The target is phosphoheptose isomerase from unclassified Candidatus Saccharibacteria, possibly a single domain of it.

Target sequence: MSEFSQRMDQLKSTEERNKEVLMKEIIESAEASGYTVADVDVNRPWGGFVRFDYADGDRFVEEFFPGVDPVQARLGNPQAELSPKILLVTPEQRLSWQVHSRRAERWVFLNDGGYYKSTDPDNPGELVLAKAGDVVQFEAGECHRLVGAPNNVTLVAEIWQHTDPEHPSDEDDIVRLQDDYKR

Starting minibinder sequence: NSKEYDEFVKKLLKKLKDMGKLTEEEYKEFLKIWKDLKEAFGPENAYKAFQIILDLIAKHLKQ

In silico complex, binder last:
């Protein structure tokens, strides 16, 4: 068991916590485990994220997605970055109902949360309740939405899987179809 | 699957218009762009046309 995933397991066992404190603990746990933090955003209306350096991608996959070959995680392009990150969603908040053109995504829930997944932009379907260890895959062109649990801060480990080697995905590769924050 | 992509794009554009993210004129323009992309790529390359239109929509909405 890796040091970072073990430390994250300890965090997810705590009661609902202040977003800023929890973000600091996530950063400290990652750095203590030898990860390099590349970006932090605490100002998302639904929560925030900590993104790690591209060089930590293999380690991140091995720790959070055991059994997945890191090259396969990159869709066969060994030079692709994975944008490895921990997403934090505060209770009852949710990300937009969204779709990407140039990436797939793989998530593992580190504690209770939920998601929508559909190929119908008009119909998210039913909320899927998720628990620690649940993995979900979204392909480019599949609509999805991460949902925070009602009683805890939801933590998800995420990788991006770029589908076009000549034009990697980025934060602007998004169409939002519903957004509680009117973005 | 060419038919599935077509249904997705038409629904997406309609939803964006209904949300006020596209004007009626922009909606019609994107429908025309989609029609032209489908014709240019054909059913065998429908996935490429699909990815291009999603990217164009995303870039437009970024502004």
């Amino acid at each position: 068991m890796s040091e970072f995933s073990q430390r994250m397991d300890q965090l997810k066992s705590t009661e609902e916590r202040n977003k800023e404190v929890l973000m600091k603990e996530i950063i400290e746990s990652a750095e203590a485990s030898g990860y390099t933090v590349a970006d932090v955003d605490v100002n998302r209306p639904w929560g925030g994220f900590v993104r790690f350096d591209y060089a930590d991608g293999d380690r991140f996959v091995e720790e959070f997605f055991p059994g997945v070959d890191p090259v396969q995680a990159r869709l066969g392009n060994p030079q692709a970055e994975l944008s490895p990150k921990i997403l934090l969603v505060t209770p009852e908040q949710r990300l937009s109902w969204q779709v990407h053109s140039r990436r797939a995504e793989r998530w593992v829930f580190l504690n209770d949360g939920g998601y929508y997944k559909s190929t119908d932009p008009d119909n998210p379907g039913e909320l899927v309740l998720a628990k620690a260890g649940d993995v979900v895959q979204f392909e480019a062109g599949e609509c999805h939405r991460l949902v925070g649990a009602p009683n805890n801060v939801t933590l998800v480990a995420e990788i991006w899987q770029h589908t076009d080697p000549e034009h990697p995905s980025d934060e602007d590769d998004i169409v939002r179809l519903q957004d509680d924050y009117k973005r | 699957n060419s038919k599935e992509y077509d249904e997705f794009v038409k629904k997406l554009l309609k939803k964006l218009k209904d949300m006020g993210k596209l004007t009626e004129e922009e909606y019609k323009e994107f429908l025309k762009i989609w029609k032209d992309l489908k014709e240019a790529f054909g059913p065998e390359n429908a996935y490429k046309a699909f990815q291009i239109i999603l990217d164009l929509i995303a870039k437009h909405l970024k502004q």

All structures and binding effects described here are computed predictions, and none has been measured.

Relative to the starting design, F50Y with Q51L strengthens the predicted association with the target. Both positions lie in binder helix 3. Tyr50 keeps phenylalanine's contact with target Gly141 and adds a hydrogen bond to its backbone. Where Gln51 only grazed target Ser101 and Thr163, Leu51 rests against Ser101 and Ala140. Elsewhere, binder Lys15 gains a salt bridge to target Asp122, Tyr47 a hydrogen bond to the Ala140 backbone, and Leu54 a contact with Val99. The helix appears better seated, though the credit cannot be divided. This variant becomes the incumbent.

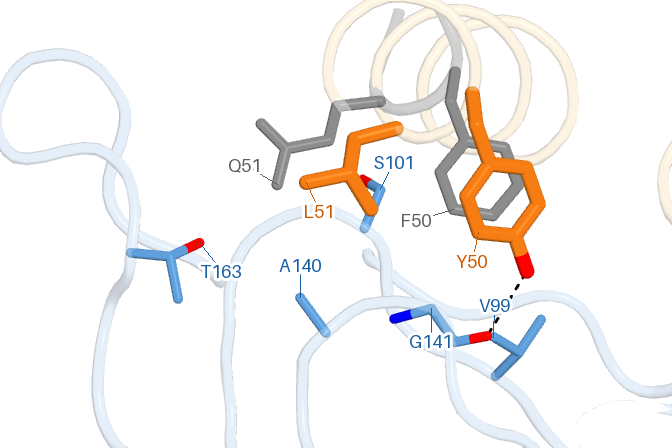
F50Y and Q51L near target Ser101, Ala140 and Gly141, with old side chains gray, new ones orange and target residues blue. Dashes in these pictures mark polar contacts in a single prediction; a bond that most other predictions lack is treated as absent in the text.

Carrying M19V and L51M, the binder forms a modelled interaction far weaker than the incumbent's. Met19, in helix 1, reaches target Leu177, whereas the shorter valine finds no lasting partner. Met51 retains leucine's contacts, but binder Asp55 loses a hydrogen bond to target Ser101. Lost nonpolar contact at position 19 is a plausible cause, although L51M may contribute. Neither substitution is kept.

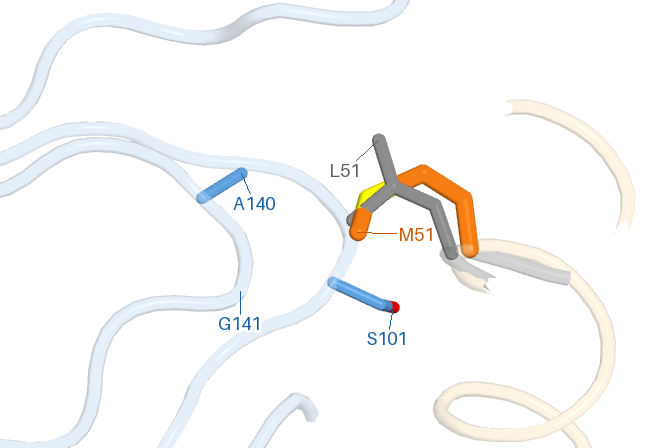
L51M beside target Ser101, Ala140 and Gly141.

The next pair, L54S and I57F, is a large predicted regression from the incumbent. The variant has no reliable bound arrangement, so only the old contacts can guide us. In helix 3, Leu54 lies against target Val99 and Ser101, and Ile57 against Val175. Serine gives up nonpolar surface, while phenylalanine may crowd the valine opposite. Either could disrupt the fit.

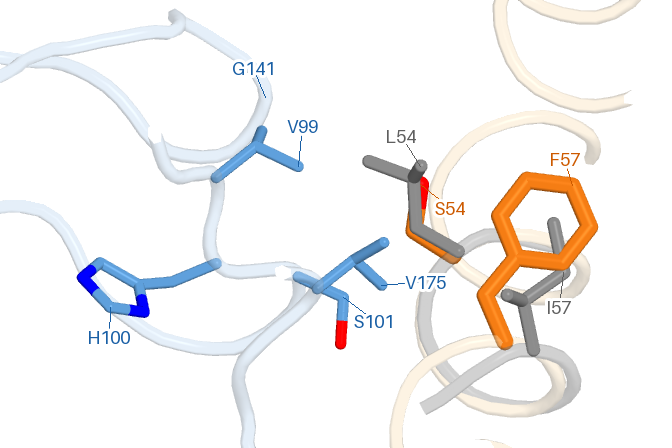
L54S and I57F laid onto the incumbent's pose, near target Val99, Ser101 and Val175.

With F8W and A58L, the computed affinity decreases sharply. Trp8, in helix 1, meets the same target loop residues as phenylalanine: Thr119, Asp120 and Pro121. In helix 3, Ala58 scarcely reaches the target, but Leu58 presses against Ser101, Asp173, Ile174 and Val175. Meanwhile binder Leu16 and Ile57 lose target Val175, and Lys62 loses its salt bridge to Asp172. The larger residue at 58 may wedge its neighbours away, so that new contacts cost existing ones.

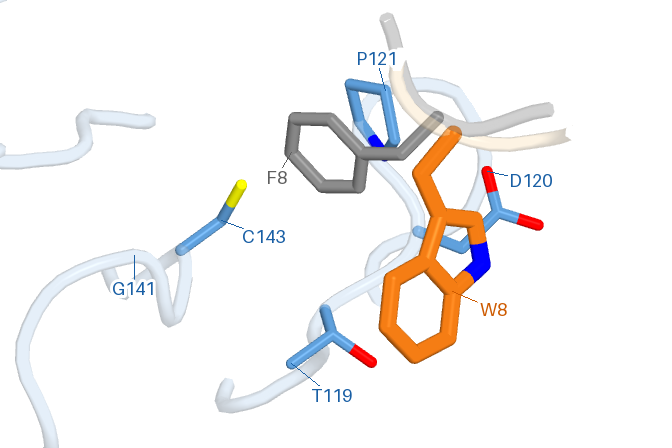
F8W beside target Thr119, Asp120 and Pro121.

When the binder takes on K15R and I57V, the predicted result is an improvement in binding. Arg15, in helix 1, preserves lysine's salt bridge to target Asp122 and its contact with Leu177, and adds a hydrogen bond to the Leu177 backbone. Arginine's broad guanidinium group is suited to serving several partners. Val57 still meets target Val175, with one carbon fewer than isoleucine. The new bond or an easier fit at 57 could account for the gain, and the two are not separated. Both substitutions enter the incumbent.

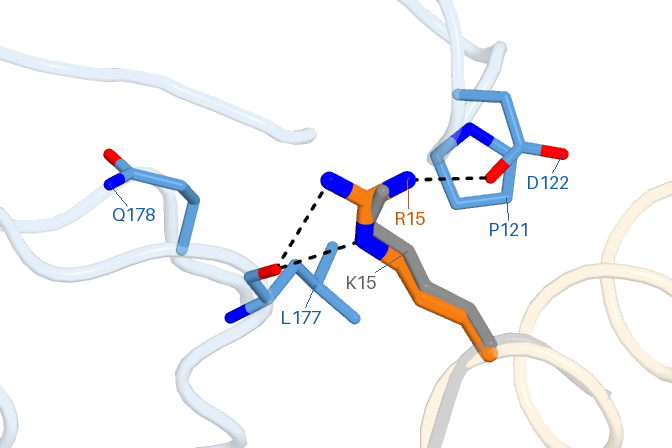
K15R among target Pro121, Asp122, Leu177 and Gln178.

Once K21S and D55E are introduced, the modelled binder is neither appreciably tighter nor weaker. Lys21, in a binder loop, only brushes target Arg183, so serine gives up little. In helix 3, Glu55 keeps the salt bridge to target Arg102 and trades the hydrogen bond to Ser101 for one to His167. The close approach to the like-charged target Asp173 disappears, and binder Arg15 gains a bond to the Pro121 backbone. These changes may simply balance, and the incumbent stands.

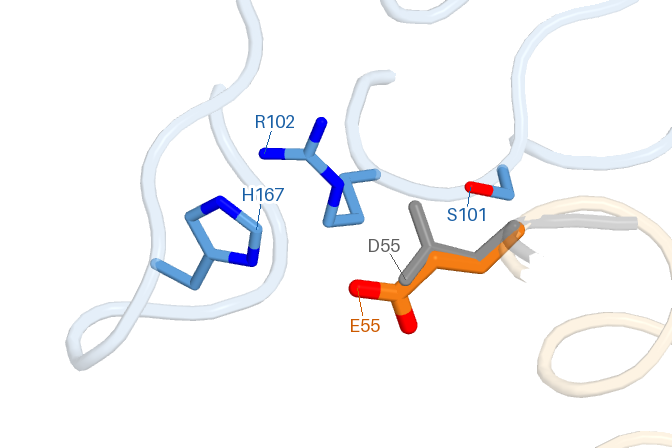
D55E with target Ser101, Arg102 and His167.

Relative to the incumbent, N45D with Y47K leaves the predicted association essentially unaltered. Binder position 45 lies in a loop and makes no sustained target contact as either residue. Lys47 loses tyrosine's hydrogen bond to the backbone of target Ala140 and only skims that residue, which suggests that the bond is dispensable. The pair is not adopted.

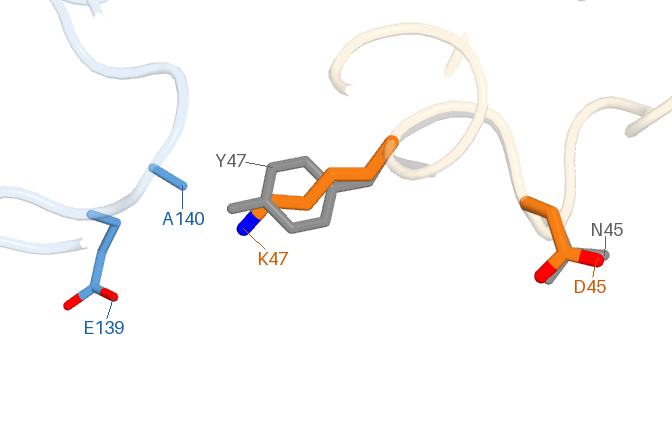
N45D and Y47K, shown with target Glu139 and Ala140.

Carrying L54G and D55I, the binder is expected to interact much more weakly than the incumbent, and no dependable complex emerges. Glycine removes the side chain that covers target Val99 and Ser101, and it also tends to destabilize helices. Isoleucine can neither pair with target Arg102 nor hydrogen-bond to Ser101 as Asp55 does. Either loss might be enough.

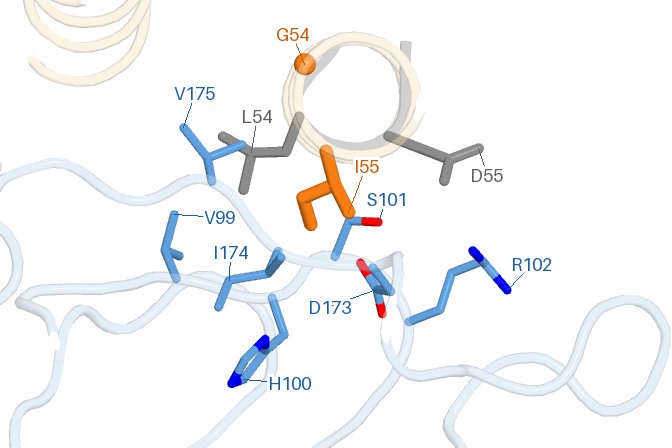
L54G and D55I laid onto the incumbent's pose, near target Val99, Ser101 and Arg102.

The pair L61I and K62Q brings no real predicted change from the incumbent. Both sit at the end of binder helix 3. Leu61 has only a glancing contact with target Val175, and isoleucine has no persistent one. Gln62 lies against target Asp172 just as lysine does, so a positive charge seems unnecessary here. The incumbent is retained.

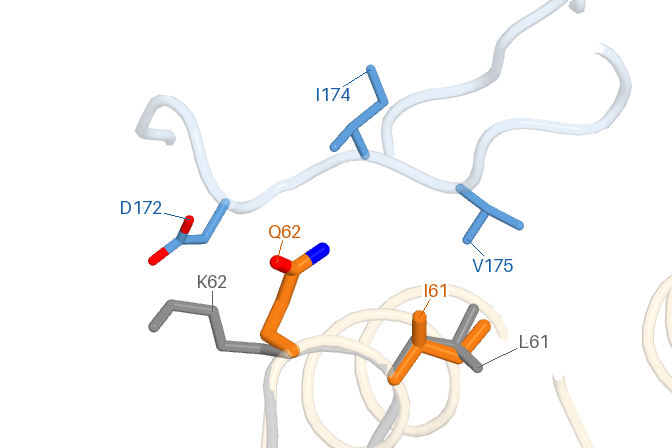
L61I and K62Q near target Asp172, Ile174 and Val175.

The computed affinity of the F8L, K11Y variant falls steeply, and its placement on the target is uncertain. In the incumbent, Phe8 fits against target Thr119, Pro121 and Cys143, while Lys11 lies along Pro121 and Asp122 and forms a salt bridge with Asp120. Leucine lacks the flat ring that suits a proline surface, and tyrosine lacks the charge that suits an acidic loop. Both could loosen helix 1.

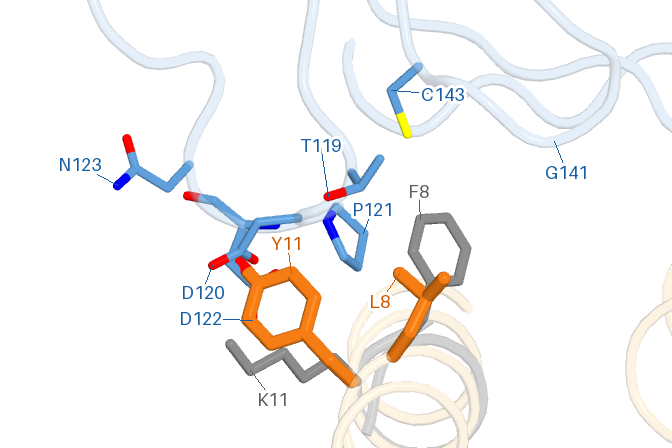
F8L and K11Y laid onto the incumbent's pose, near target Thr119, Asp120, Pro121 and Asp122.

Were the binder to take on L51F and A58L, the predicted result would be a large loss of binding. No trustworthy complex is obtained. Both substitutions add bulk to helix 3, one where Leu51 meets target Ser101 and Ala140, the other where Ala58 sits just clear of Asp172, Ile174 and Val175. A58L has now accompanied a large loss with different partners, which points toward crowding at position 58.

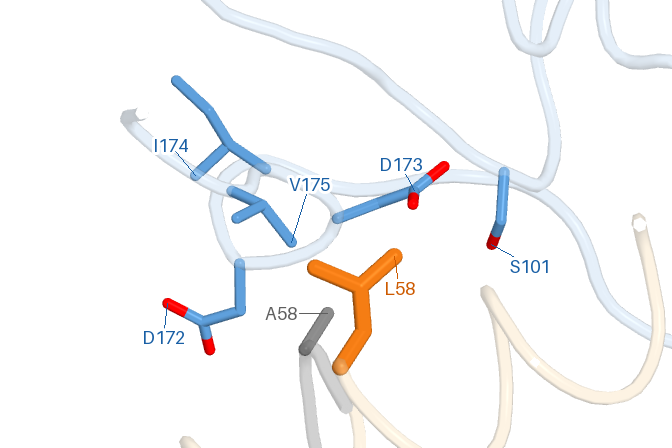
A58L near target Ser101, Asp173, Ile174 and Val175.

Once F8W and K62M are introduced, the binder is predicted to hold about as tightly as the incumbent, which remains in place. Trp8 keeps target Thr119 and Pro121 and touches Asp120 instead of Cys143. Met62, like lysine, rests against target Asp172. A larger aromatic ring thus appears acceptable at position 8, making A58L the likelier cause of the earlier loss with F8W.

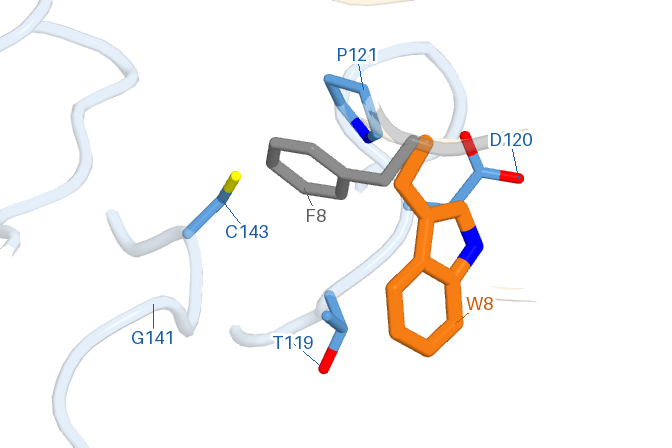
F8W with target Thr119, Asp120, Pro121 and Cys143.

Relative to the incumbent, L12I with R15S does not noticeably alter the modelled association. In helix 1, Ile12 keeps leucine's contact with target Leu177 and also reaches Pro121. Ser15 gives up arginine's salt bridge to target Asp122 and its backbone hydrogen bond, and hardly meets Leu177. The contacts do not readily explain so little effect. Either Ile12 compensates, or Arg15 matters less than its bonds suggest. The pair is not carried forward.

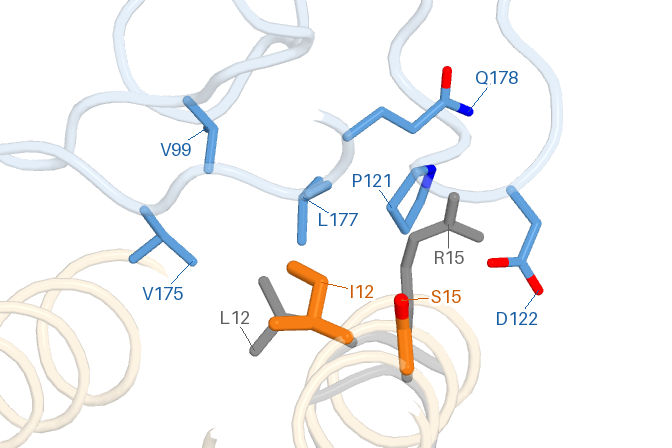
L12I and R15S near target Pro121, Asp122 and Leu177.

Carrying F8L and L51A, the binder makes a far weaker predicted interaction than the incumbent and has no well-defined position on the target. Leu8 again removes the ring from target Pro121 and its neighbours, while Ala51 is probably too short to span Ser101 and Ala140. Both contacting helices lose nonpolar surface, so neither substitution can be blamed alone.

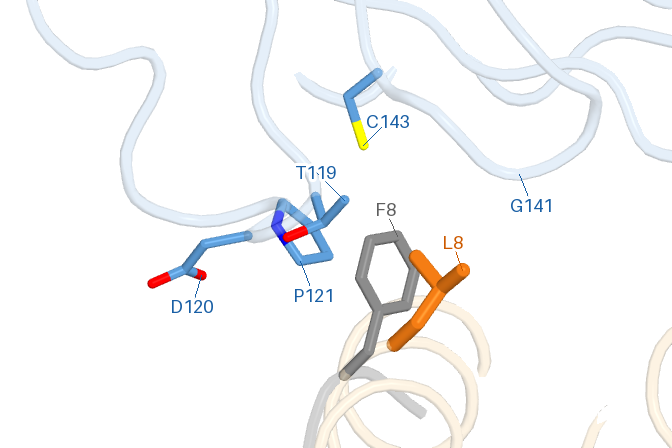
F8L beside target Thr119, Pro121 and Cys143.

The combination of Y47K and L51F shows no predicted change from the incumbent and is not adopted. Lys47 forfeits the hydrogen bond to target Ala140, and Phe51 keeps leucine's contacts with Ser101 and Ala140. Position 51 apparently has room for a ring, which further implicates A58L in the earlier loss with L51F. Binder Asp55 also loses its bond to target Ser101, so that bond alone is unlikely to explain the loss seen with M19V and L51M.

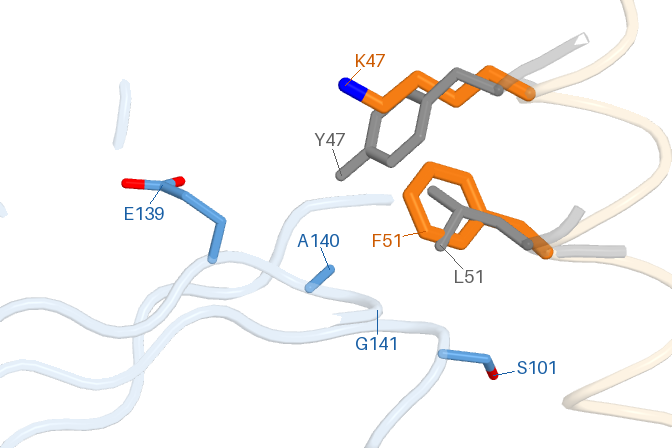
Y47K and L51F near target Ser101, Glu139, Ala140 and Gly141.

With F8V and L51V, the expected affinity decreases greatly, and the complex cannot be modelled with confidence. Valine is short and branches near the backbone, which also makes it a poor helix former. It probably reaches neither the target's Pro121 surface from position 8 nor Ser101 and Ala140 from position 51. As before, the two effects are confounded.

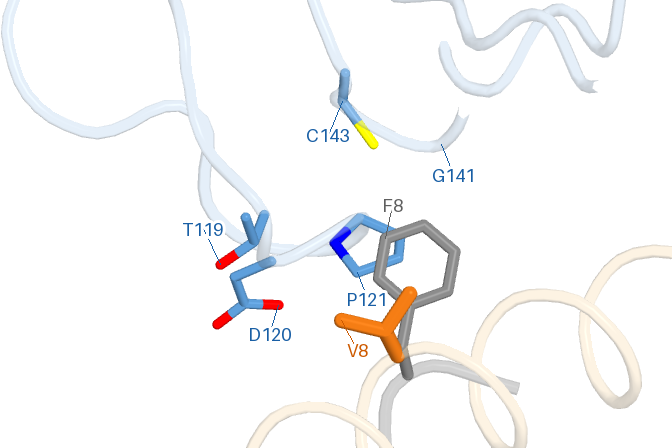
F8V beside target Thr119, Pro121 and Cys143.

If the binder takes on L16N and L54Q, the prediction is a severe loss of binding, with no credible bound arrangement. Leu16 in helix 1 and Leu54 in helix 3 cover target Val175 and Val99, respectively. Their replacements carry polar amides, which are costly to bury against valines that offer no side-chain hydrogen bonds. That may explain the result, though neither substitution is tested alone.

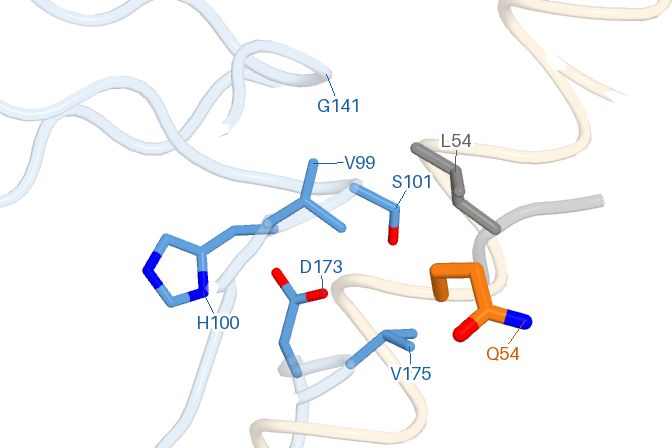
L54Q laid onto the incumbent's pose, near target Val99, Ser101 and Val175.

Once K11L and Y47M are introduced, the binder becomes much weaker in the prediction, and its docking is unresolved. Leu11 cannot form the salt bridge to target Asp120, and Met47 cannot reproduce tyrosine's hydrogen bond to Ala140. Since the variants with Y47K lose that bond at no evident cost, suspicion falls mainly on the removal of Lys11.

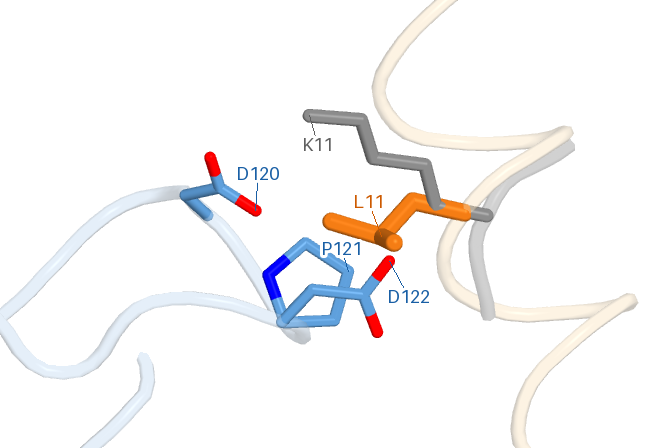
K11L laid onto the incumbent's pose, beside target Asp120, Pro121 and Asp122.

The best design overall is the standing incumbent, carrying K15R, F50Y, Q51L and I57V. It has a confidently modelled interface and is predicted to bind far better than the starting design.

Final sequence: NSKEYDEFVKKLLKRLKDMGKLTEEEYKEFLKIWKDLKEAFGPENAYKAYLIILDLVAKHLKQ

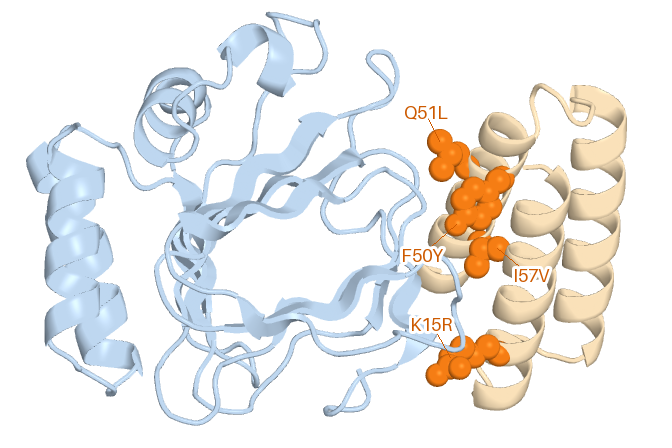
The whole final complex, with the target pale blue, the binder pale orange and side chains that differ from the start as orange spheres.

Because substitutions come in pairs, the preferences of individual positions are inferences. In binder helix 1, the predictions favor an aromatic residue at 8, phenylalanine or tryptophan, against target Pro121, and lysine at 11 facing Asp120. They also favor nonpolar side chains at 12, 16 and 19 over the target strand bearing Val175 and Leu177, with methionine's reach at 19. Arginine at 15 belongs to the best design, although serine passes when paired with Ile12.

In helix 3, they favor tyrosine at 50 against the backbone of target Gly141, leucine or phenylalanine at 51 against Ser101 and Ala140, and leucine at 54 over Val99. Position 55 suits an acidic residue facing target Arg102, position 57 a compact aliphatic one against Val175, and position 58 a small one such as alanine. Binder positions 21, 45, 47, 61 and 62 appear more forgiving.

The changes to avoid are those that accompany large predicted losses: removing the ring at 8 or the charge at 11 or 55, shortening the nonpolar side chains at 19, 51 or 54, placing polar groups at 16 or 54, and adding bulk at 57 or 58. Methionine at 51 also remains suspect, even though it keeps leucine's contacts.